Nanobody design against a predicted NifX-family Fe-Mo cluster-binding protein

The starting design was a 116-residue nanobody that sat across the strands and a neighbouring loop of its target, a predicted NifX-family Fe-Mo cluster-binding protein from Campylobacterota (possibly a single domain). Every structure and binding outcome here was computed, and none was measured.

Target sequence: MRVVYPTDENMGYLSRRGAHFGKAKFYTIIILEDGKIVDVDVIENPGHSSGACANAVSNIMALNPDALVVSGIGGSPAAKFAEAGLDVYYDPESPTVEKSIEKLLKNELKNISGQGTCSAH

Starting nanobody: QVQLVESGGGLVQPGGRLRLSCAASGFTSSIAIMQWYRQSPGTERELVAAISLRSGRIDYGDSVKGRFTISRDNAKTTVYLEMNSLKPEDTATYYCSALSGYEAYWGRGTQVTVSS

Here is the predicted structure of the unmutated complex.
Amino acid sequence: MRVVYPTDENMGYLSRRGAHFGKAKFYTIIILEDGKIVDVDVIENPGHSSGACANAVSNIMALNPDALVVSGIGGSPAAKFAEAGLDVYYDPESPTVEKSIEKLLKNELKNISGQGTCSAH
Amino acid sequence: QVQLVESGGGLVQPGGRLRLSCAASGFTSSIAIMQWYRQSPGTERELVAAISLRSGRIDYGDSVKGRFTISRDNAKTTVYLEMNSLKPEDTATYYCSALSGYEAYWGRGTQVTVSS
């Protein structure tokens, strides 16, 4: 199971999570087997320096994700991920991948597939 | 009981070399990644190097790329950090970390001081 976290730094498992899934500097990929982390990979986000959020869905899908965990996501990209069959989880609170993945493994994160989370409107 | 023990730190002149070791013991789950971090007083922790024990993939912090090399023994219980062309800016406490299960474990650190 491949879980993608948008992150603002390369600190591996300890990376700070990005506020915007498409503008984060990195994608941190947690590889899970039987509820255990067996690998962590960090990829630079090709869309970060270009500012082109329009490619964010395709850039993330190219990582072959099973799940995406976001601090926030708009309705249009959320719908596109749902059409692709990707599970999208909402975690507005955890500052790092470490704190967030613990909640995910305990089923404490809301699956919001197809729904935007923009509470600031 | 889980332990990570760093060794090999010390005082070295600019341009010098050091080799750090981190011995892991007491883990009940397999170790996925072993990592080196460093921290100087008044700064945030910085990733130095990481090695995946599953895939062998290696990652380096930008400030040490080309100068430092991470490696592991065949039993995957000890990792090394070969530090070459050391600079005063490399002065820090170096921490070993291991990711096992869903938790990160930390050693107590070893001091590296690069000074004339």
């Amino acid at each position: 199971m491949r879980v993608v976290y948008p992150t603002d730094e390369n600190m591996g498992y300890l990376s700070r999570r990005g506020a915007h899934f498409g503008k984060a500097k990195f994608y941190t990929i947690i590889i899970l087997e039987d509820g255990k982390i067996v690998d962590v990979d960090v990829i630079e986000n090709p869309g970060h320096s270009s500012g082109a959020c329009a490619n964010a869905v395709s850039n993330i899908m190219a990582l072959n994700p099973d799940a995406l965990v976001v601090s926030g996501i708009g309705g249009s990209p959320a719908a596109k991920f749902a059409e692709a069959g990707l599970d999208v989880y909402y975690d507005p609170e955890s500052p790092t991948v470490e704190k967030s993945i613990e909640k995910l493994l305990k089923n404490e994160l809301k699956n919001i597939s197809g729904q935007g989370t923009c509470s600031a409107h | 009981q889980v332990q990570l023990v760093e060794s090999g730190g010390g005082l070295v002149q600019p341009g010098g070399r050091l080799r750090l070791s981190c011995a892991a013991s007491g883990f009940t789950s397999s170790i996925a990644i072993m990592q080196w971090y460093r921290q100087s007083p008044g700064t945030e922790r910085e990733l130095v190097a990481a090695i995946s024990l599953r895939s062998g993939r290696i990652d380096y912090g930008d400030s040490v790329k080309g100068r430092f090399t991470i490696s592991r023994d065949n039993a995957k219980t000890t990792v090394y950090l070969e530090m070459n062309s050391l600079k005063p800016e490399d002065t820090a406490t170096y921490y070993c970390s291991a990711l096992s299960g869903y938790e990160a474990y930390w050693g107590r650190g070893t001091q590296v001081t690069v000074s004339s």

Numbering runs sequentially along each chain, not by an antibody scheme, and residues belong to the nanobody unless marked as the target's. CDR1 lay against target Val38 and Val40, CDR2 made polar contacts with target Glu33, Asp39 and Asp41, and CDR3 met target Tyr13, Ile37 and Leu105. The framework covered the target loop around Met11 and Leu14.

Candidate 1. The swap p.Tyr102Ile changed a CDR3 residue that packed against target Ile37 and Leu105 and hydrogen-bonded through its backbone to target Tyr13. The result was expected to be a much stronger binder and became the running best. Ile102 kept the hydrogen bond and the target Ile37 contact, suggesting that a compact, branched side chain fitted this greasy spot better than a ring.

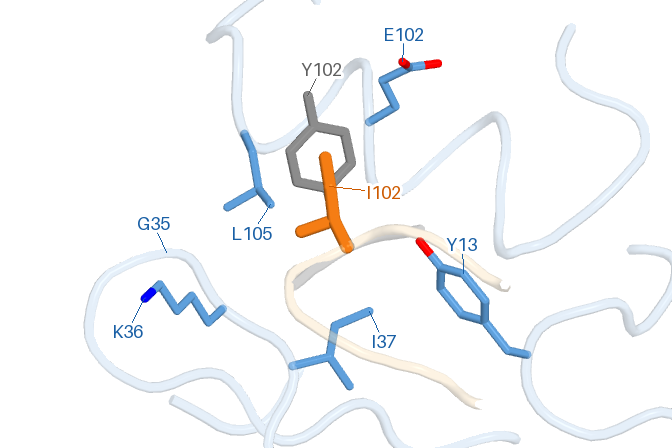
The p.Tyr102Ile swap near target Tyr13, Ile37 and Leu105, with the old side chain gray, the new one orange and target residues blue. Each close-up shows one of several predicted models, with close polar atoms joined by dashes; the text follows the consensus of the predictions, so the two can differ.

Candidate 2. In CDR3, p.Leu99Ser replaced a leucine resting on target Tyr13 and Ile37. A much weaker binder was expected, and the swap was dropped. No reliable complex emerged, probably because a small, polar serine could not cover those hydrophobic side chains.

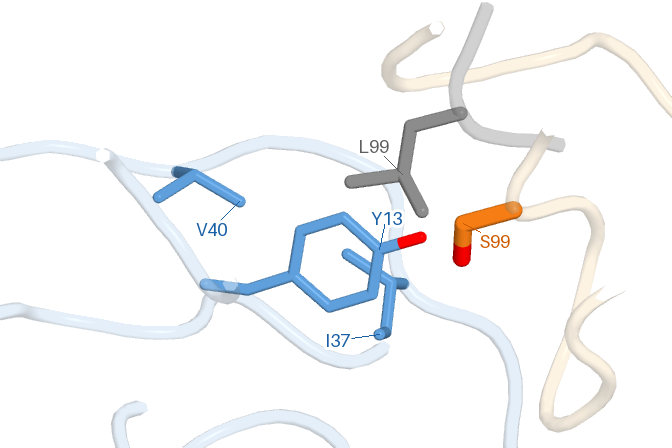
The p.Leu99Ser swap near target Tyr13, Ile37 and Val40.

Candidate 3. This combined p.Arg54Asn, p.Leu99Ala, p.Gly101Glu and p.Ile102Met. Arg54 in CDR2 had a salt bridge to target Glu33, Gly101 a backbone-to-backbone hydrogen bond with target Ile37, and Leu99 and Ile102 packed on that same isoleucine. The candidate was expected to be a far weaker binder and was discarded. Its placement was uncertain, and no single swap could be blamed.

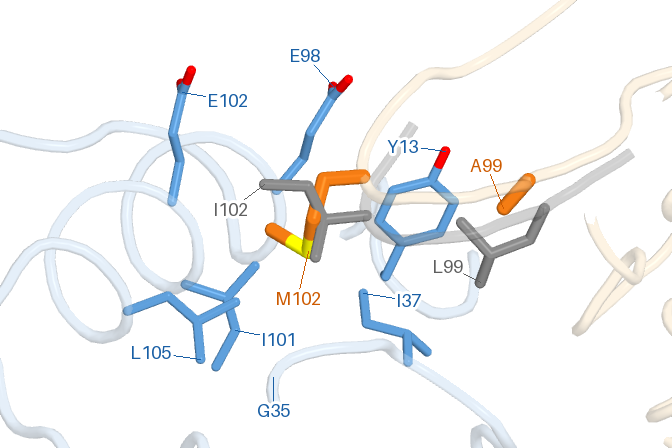
The p.Ile102Met and p.Leu99Ala swaps near target Tyr13, Ile37 and Leu105.

Candidate 4. The CDR2 swap p.Arg57Lys altered a residue that paired with target Asp39 and Asp41 and hydrogen-bonded to the target Val40 backbone. Expected binding was about the same, so the running best stood. Lysine retained only the packing and salt bridge with target Asp41, implying that arginine's extra bonds added little.

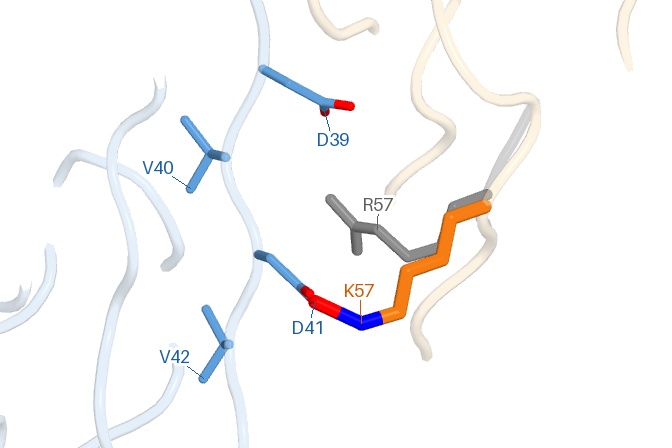
The p.Arg57Lys swap near target Asp39, Val40 and Asp41.

Candidate 5. In CDR1, p.Ile33Leu reshaped a side chain lying against target Val40. This was expected to make a much weaker binder and was not kept. Leucine still touched the valine, but Ile102 lost target Ile37. The different branching may have shifted the nanobody, though the contacts did not fully explain so large a drop.

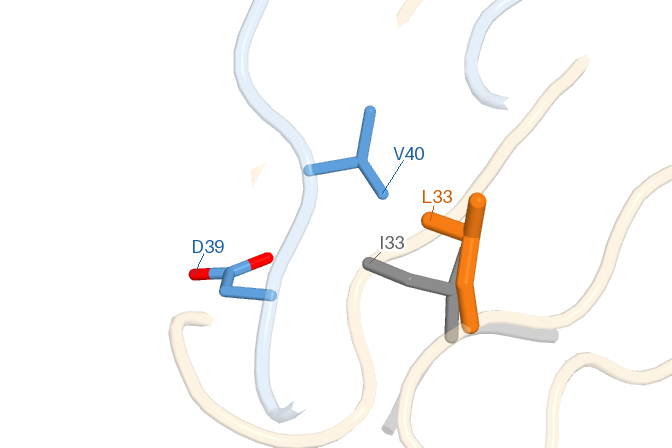
The p.Ile33Leu swap near target Asp39 and Val40.

Candidate 6. Here p.Leu53Gly removed a CDR2 side chain with no lasting target contact, while p.Ala104Met lengthened a CDR3 residue that only grazed target Tyr13 and Glu98. The pair was expected to give a stronger binder and became the running best. Met104 packed against target Tyr13 and Leu14, Ser29 gained a hydrogen bond to target Lys36, and Ala32 reached target Ile37. Fuller hydrophobic coverage plausibly helped, although neither swap was tested alone.

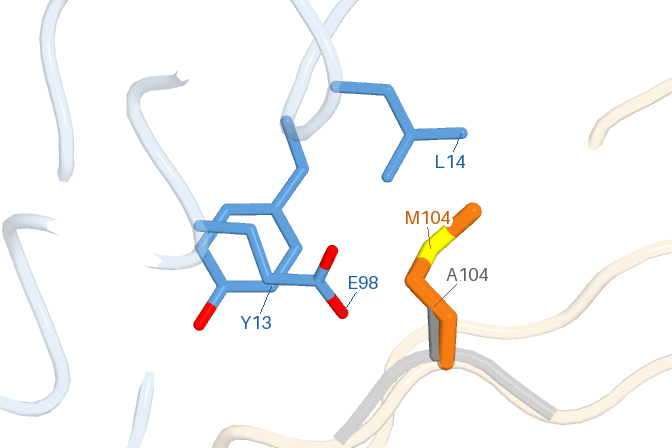
The p.Ala104Met swap near target Tyr13, Leu14 and Glu98.

Candidate 7. The swaps were p.Ser30Glu, p.Ile33Ser, p.Arg57Lys and p.Ile58Leu. Ser30 and Ile58 had no persistent contacts, Ile33 touched target Val40, and Arg57 engaged target Asp39, Val40 and Asp41. A stronger binder was expected, and all four entered the running best. Glu30 packed on target Val38, Ser33 only brushed target Val40, and Lys57 held target Asp41. The backbones of Gly53 and Arg54 gained hydrogen bonds to target Asp39, so the group may have let CDR2 settle closer.

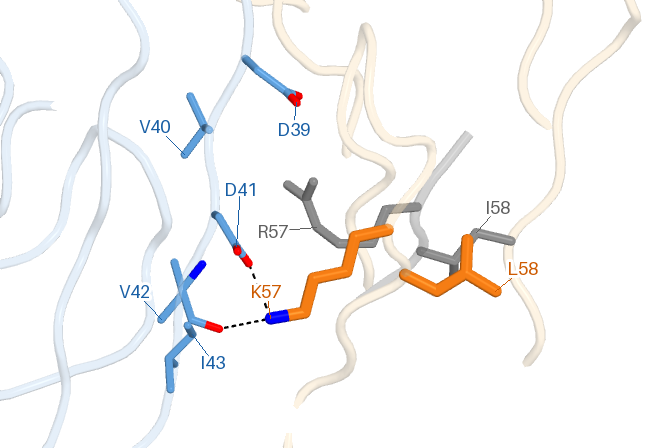
The p.Arg57Lys and p.Ile58Leu swaps near target Asp39, Asp41 and Ile43.

Candidate 8. With p.Ser33Tyr and p.Gly53Lys, larger side chains replaced the serine brushing target Val40 and the glycine bonded to target Asp39. This candidate was expected to be a weaker binder and was set aside. Tyr33 packed on the valine, but positions 53 and 54 lost their backbone bonds to the aspartate. The added bulk may have pushed CDR2 away.

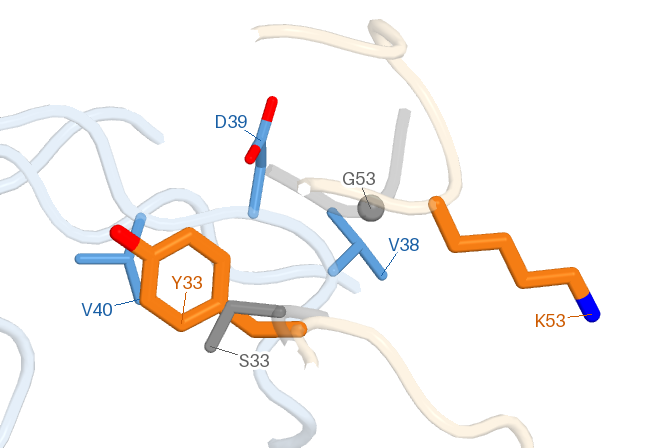
The p.Ser33Tyr and p.Gly53Lys swaps near target Val38, Asp39 and Val40.

Candidate 9. This carried p.Ser29Gly, p.Lys57Arg, p.Ser100Val and p.Ile102Arg. Ser29 had bonded to target Lys36, Lys57 to target Asp41 and Ile102 to target Tyr13, while Ser100 had no regular partner. The expectation was a weaker binder, leaving the running best unchanged. Arg57 moved to target Ile43 and Arg102 lay on target Ile37 and Leu105, but those polar bonds all disappeared, which probably outweighed the new packing.

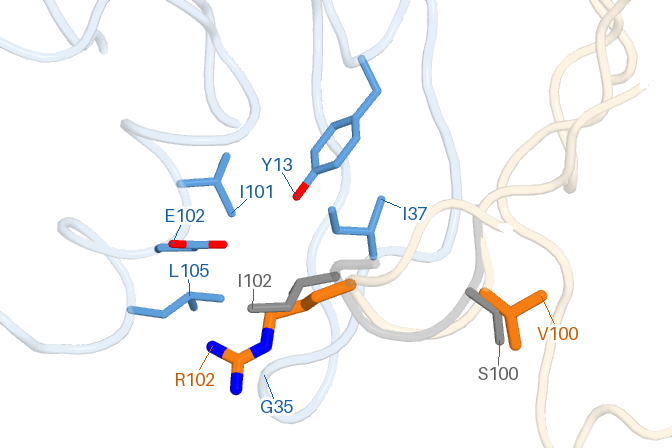
The p.Ile102Arg and p.Ser100Val swaps near target Tyr13, Ile37 and Leu105.

Candidate 10. Together, p.Leu99Thr and p.Ile102Met changed the CDR3 side chains packed on target Ile37. They were expected to yield a far weaker binder and were dropped. Met102 reached further, to target Ile101, Glu102 and Leu105, but Thr99 touched only target Tyr13, and Lys57 lost its salt bridge. The wider reach apparently could not make up for those losses.

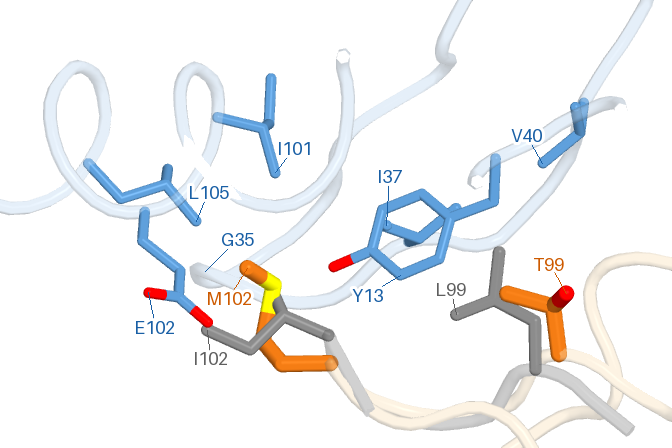
The p.Ile102Met and p.Leu99Thr swaps near target Tyr13, Ile37, Ile101 and Leu105.

Candidate 11. The swaps p.Leu99Phe and p.Gly101Glu enlarged the leucine on target Tyr13 and Ile37 and the glycine paired with the target Ile37 backbone. Expected to be a much weaker binder, the candidate went no further. It found no dependable binding position. Either the ring or the glutamate may have crowded the strand.

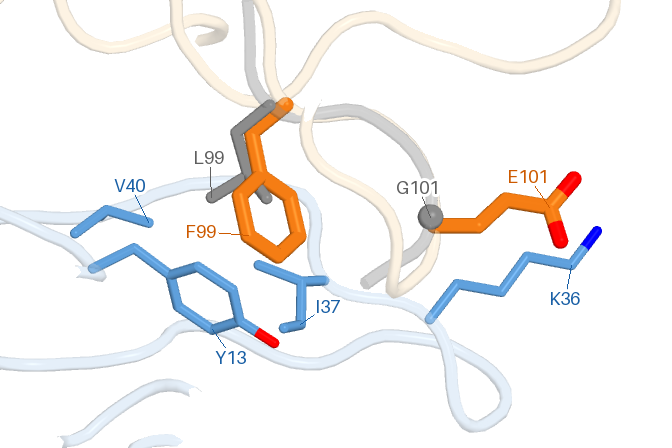
The p.Leu99Phe and p.Gly101Glu swaps near target Tyr13, Lys36 and Ile37.

Candidate 12. This brought in p.Ala32Tyr, p.Ser33Met, p.Ser55Tyr and p.Ile102Met. Ala32 had touched target Ile37 and Val38, Ser33 had grazed target Val40, Ser55 had bonded to target Asp39, and Ile102 had rested on target Ile37. A far weaker binder was expected, and nothing was kept. The complex could not be modelled with confidence, perhaps because large side chains replaced small ones close to the strand.

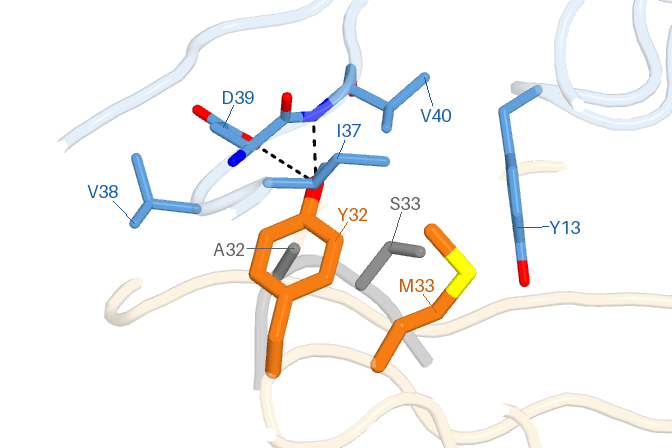
The p.Ala32Tyr and p.Ser33Met swaps near target Ile37, Val38, Asp39 and Val40.

Candidate 13. In CDR3, p.Leu99Asp and p.Ile102Leu replaced residues that each contacted target Tyr13 and Ile37. The variant was expected to be a much weaker binder and was discarded. No trustworthy placement was found. Burying a negative charge on a hydrophobic patch was the likelier cause, given the earlier serine result.

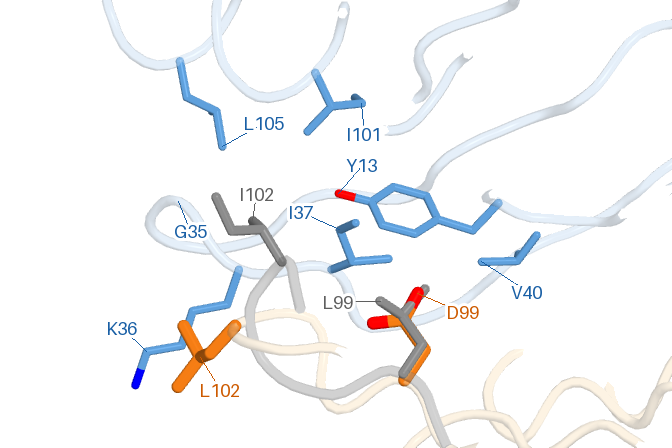
The p.Ile102Leu and p.Leu99Asp swaps, laid onto the earlier design's pose, near target Tyr13, Ile37 and Leu105.

Candidate 14. The set was p.Ile31His, p.Arg54Met, p.Gly101Asn and p.Ile102Gly. Ile31 had skimmed target Val38, Arg54 had paired with target Glu33, and Gly101 and Ile102 had held target Ile37. Expected binding was far weaker, so the running best remained. The docking was unresolved, plausibly because CDR2 and CDR3 contacts were disturbed at once.

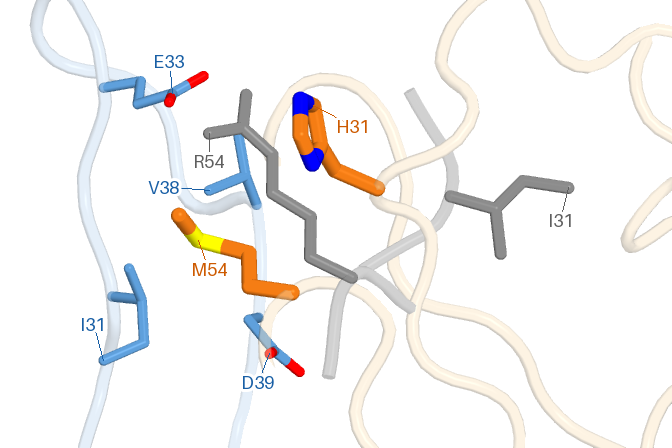
The p.Arg54Met and p.Ile31His swaps near target Glu33, Val38 and Asp39.

Candidate 15. On its own, p.Arg54Leu replaced the arginine that paired with target Glu33, packed on target Val38 and Asp39, and bonded to the latter through its backbone. It was expected to produce a weaker binder and was not adopted. Leucine preserved the packing, but the salt bridge vanished, as did the backbone bonds from positions 53 and 54. This acidic stretch seemed to favor a positive charge.

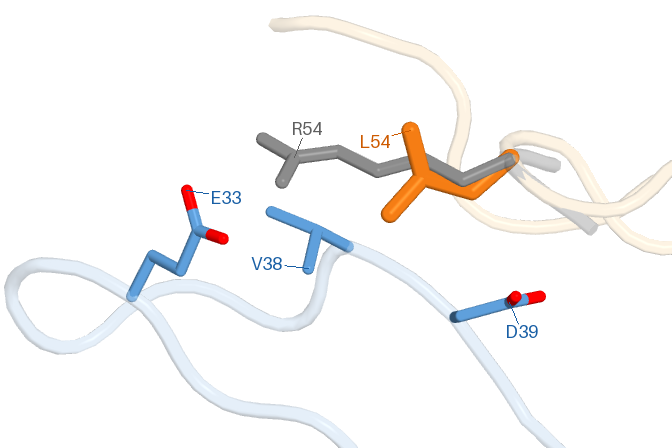
The p.Arg54Leu swap near target Glu33, Val38 and Asp39.

Candidate 16. In CDR1, p.Ile31Arg and p.Ser33Arg replaced residues in light contact with target Val38 and Val40, respectively. A weaker binder was expected, and both were dropped. Arg31 still only skimmed its valine, while Arg33 packed on target Val40 and bonded to its backbone. However, Ser29, Glu30 and Ala32 each lost a contact, suggesting that the loop had been displaced.

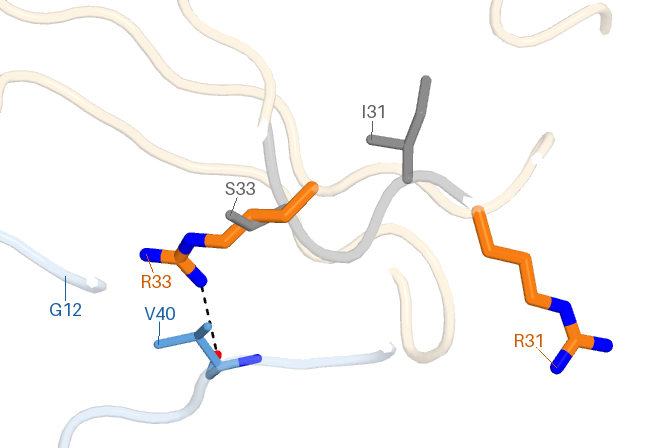
The p.Ser33Arg and p.Ile31Arg swaps near target Gly12 and Val40.

Candidate 17. The swap p.Met104Ile shortened the side chain covering target Tyr13 and Leu14. The candidate was expected to be neither a stronger nor a weaker binder, and methionine stayed. Isoleucine kept only the target Leu14 contact, which was apparently enough.

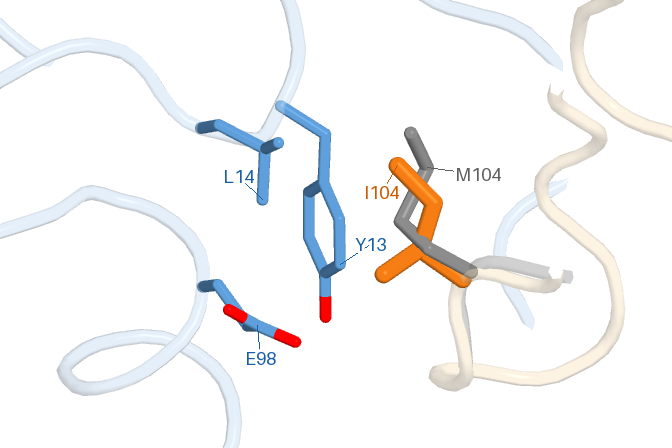
The p.Met104Ile swap near target Tyr13, Leu14 and Glu98.

Candidate 18. This joined p.Ser29Gly, p.Glu30Pro, p.Gly101Asp and p.Glu103Pro. Ser29, Glu30 and Gly101 had contacted target Lys36, Val38 and Ile37, respectively, whereas Glu103 had no stable partner. The combination was expected to be a much weaker binder and was not retained. All those contacts went, as did the bond from Ile102 to target Tyr13, and Asp101 merely grazed target Lys36. Adding prolines and exchanging glycines may have reshaped both loops.

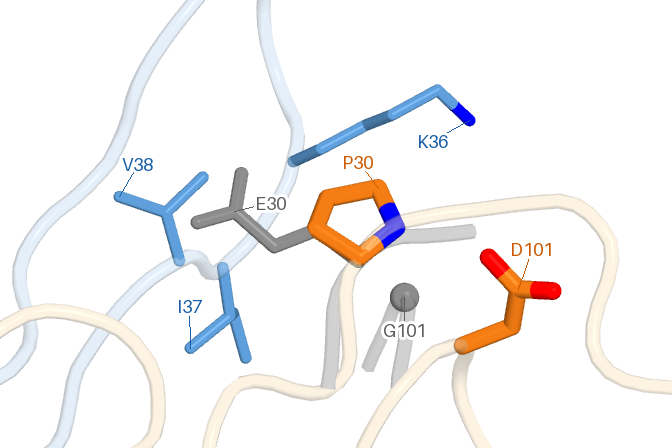
The p.Gly101Asp and p.Glu30Pro swaps near target Lys36, Ile37 and Val38.

Candidate 19. The swaps p.Ile31Val, p.Ala32Arg and p.Ser33Lys changed the CDR1 stretch facing target Ile37, Val38 and Val40, and p.Met104Val changed the residue on target Tyr13 and Leu14. The expected result was a far weaker binder, so none was carried forward. No convincing complex formed, possibly because long, charged side chains did not suit that hydrophobic surface.

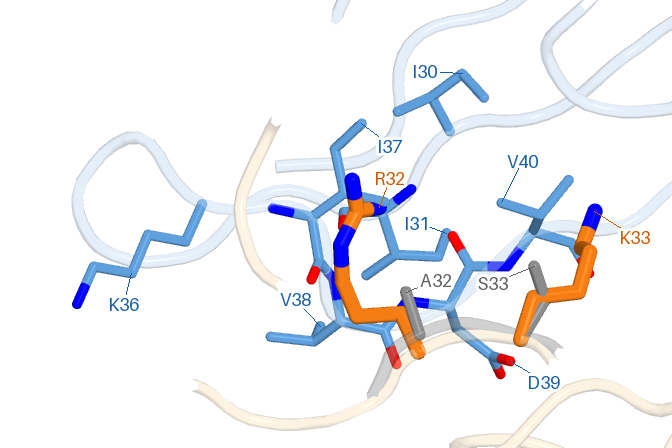
The p.Ala32Arg and p.Ser33Lys swaps, laid onto the earlier design's pose, near target Ile37, Val38, Asp39 and Val40.

The overall best was candidate 7, which had a confidently modelled interface and was expected to be a much stronger binder than the start. It carried p.Ser30Glu, p.Ile33Ser, p.Leu53Gly, p.Arg57Lys, p.Ile58Leu, p.Tyr102Ile and p.Ala104Met.

Final nanobody: QVQLVESGGGLVQPGGRLRLSCAASGFTSEIASMQWYRQSPGTERELVAAISGRSGKLDYGDSVKGRFTISRDNAKTTVYLEMNSLKPEDTATYYCSALSGIEMYWGRGTQVTVSS

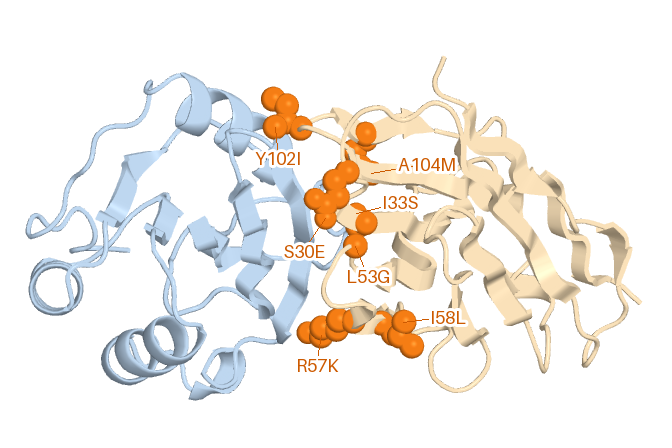
The whole final complex, with the target pale blue, the nanobody pale orange and side chains that differ from the start as orange spheres.

The predictions favored medium-sized aliphatic side chains over target Tyr13, Leu14 and Ile37: leucine at 99, isoleucine at 102, and methionine or isoleucine at 104. Gly101 paired with the target strand, and framework Tyr37, Leu47 and Trp106 covered the target loop. Along the acidic stretch, they favored arginine at 54 for target Glu33 and lysine or arginine at 57 for target Asp41. Small residues at 32, 33, 53 and 55 accompanied close contact with the strand around target Asp39.

The changes to avoid were replacing Leu99 or Gly101, removing the charge at 54, and putting leucine or larger side chains at 32 or 33. Much of that evidence came from combined swaps, with only p.Leu99Ser, p.Arg54Leu and p.Ile33Leu isolated. New contacts generally did not improve predicted binding when they came at the cost of backbone hydrogen bonds or the packing on target Ile37.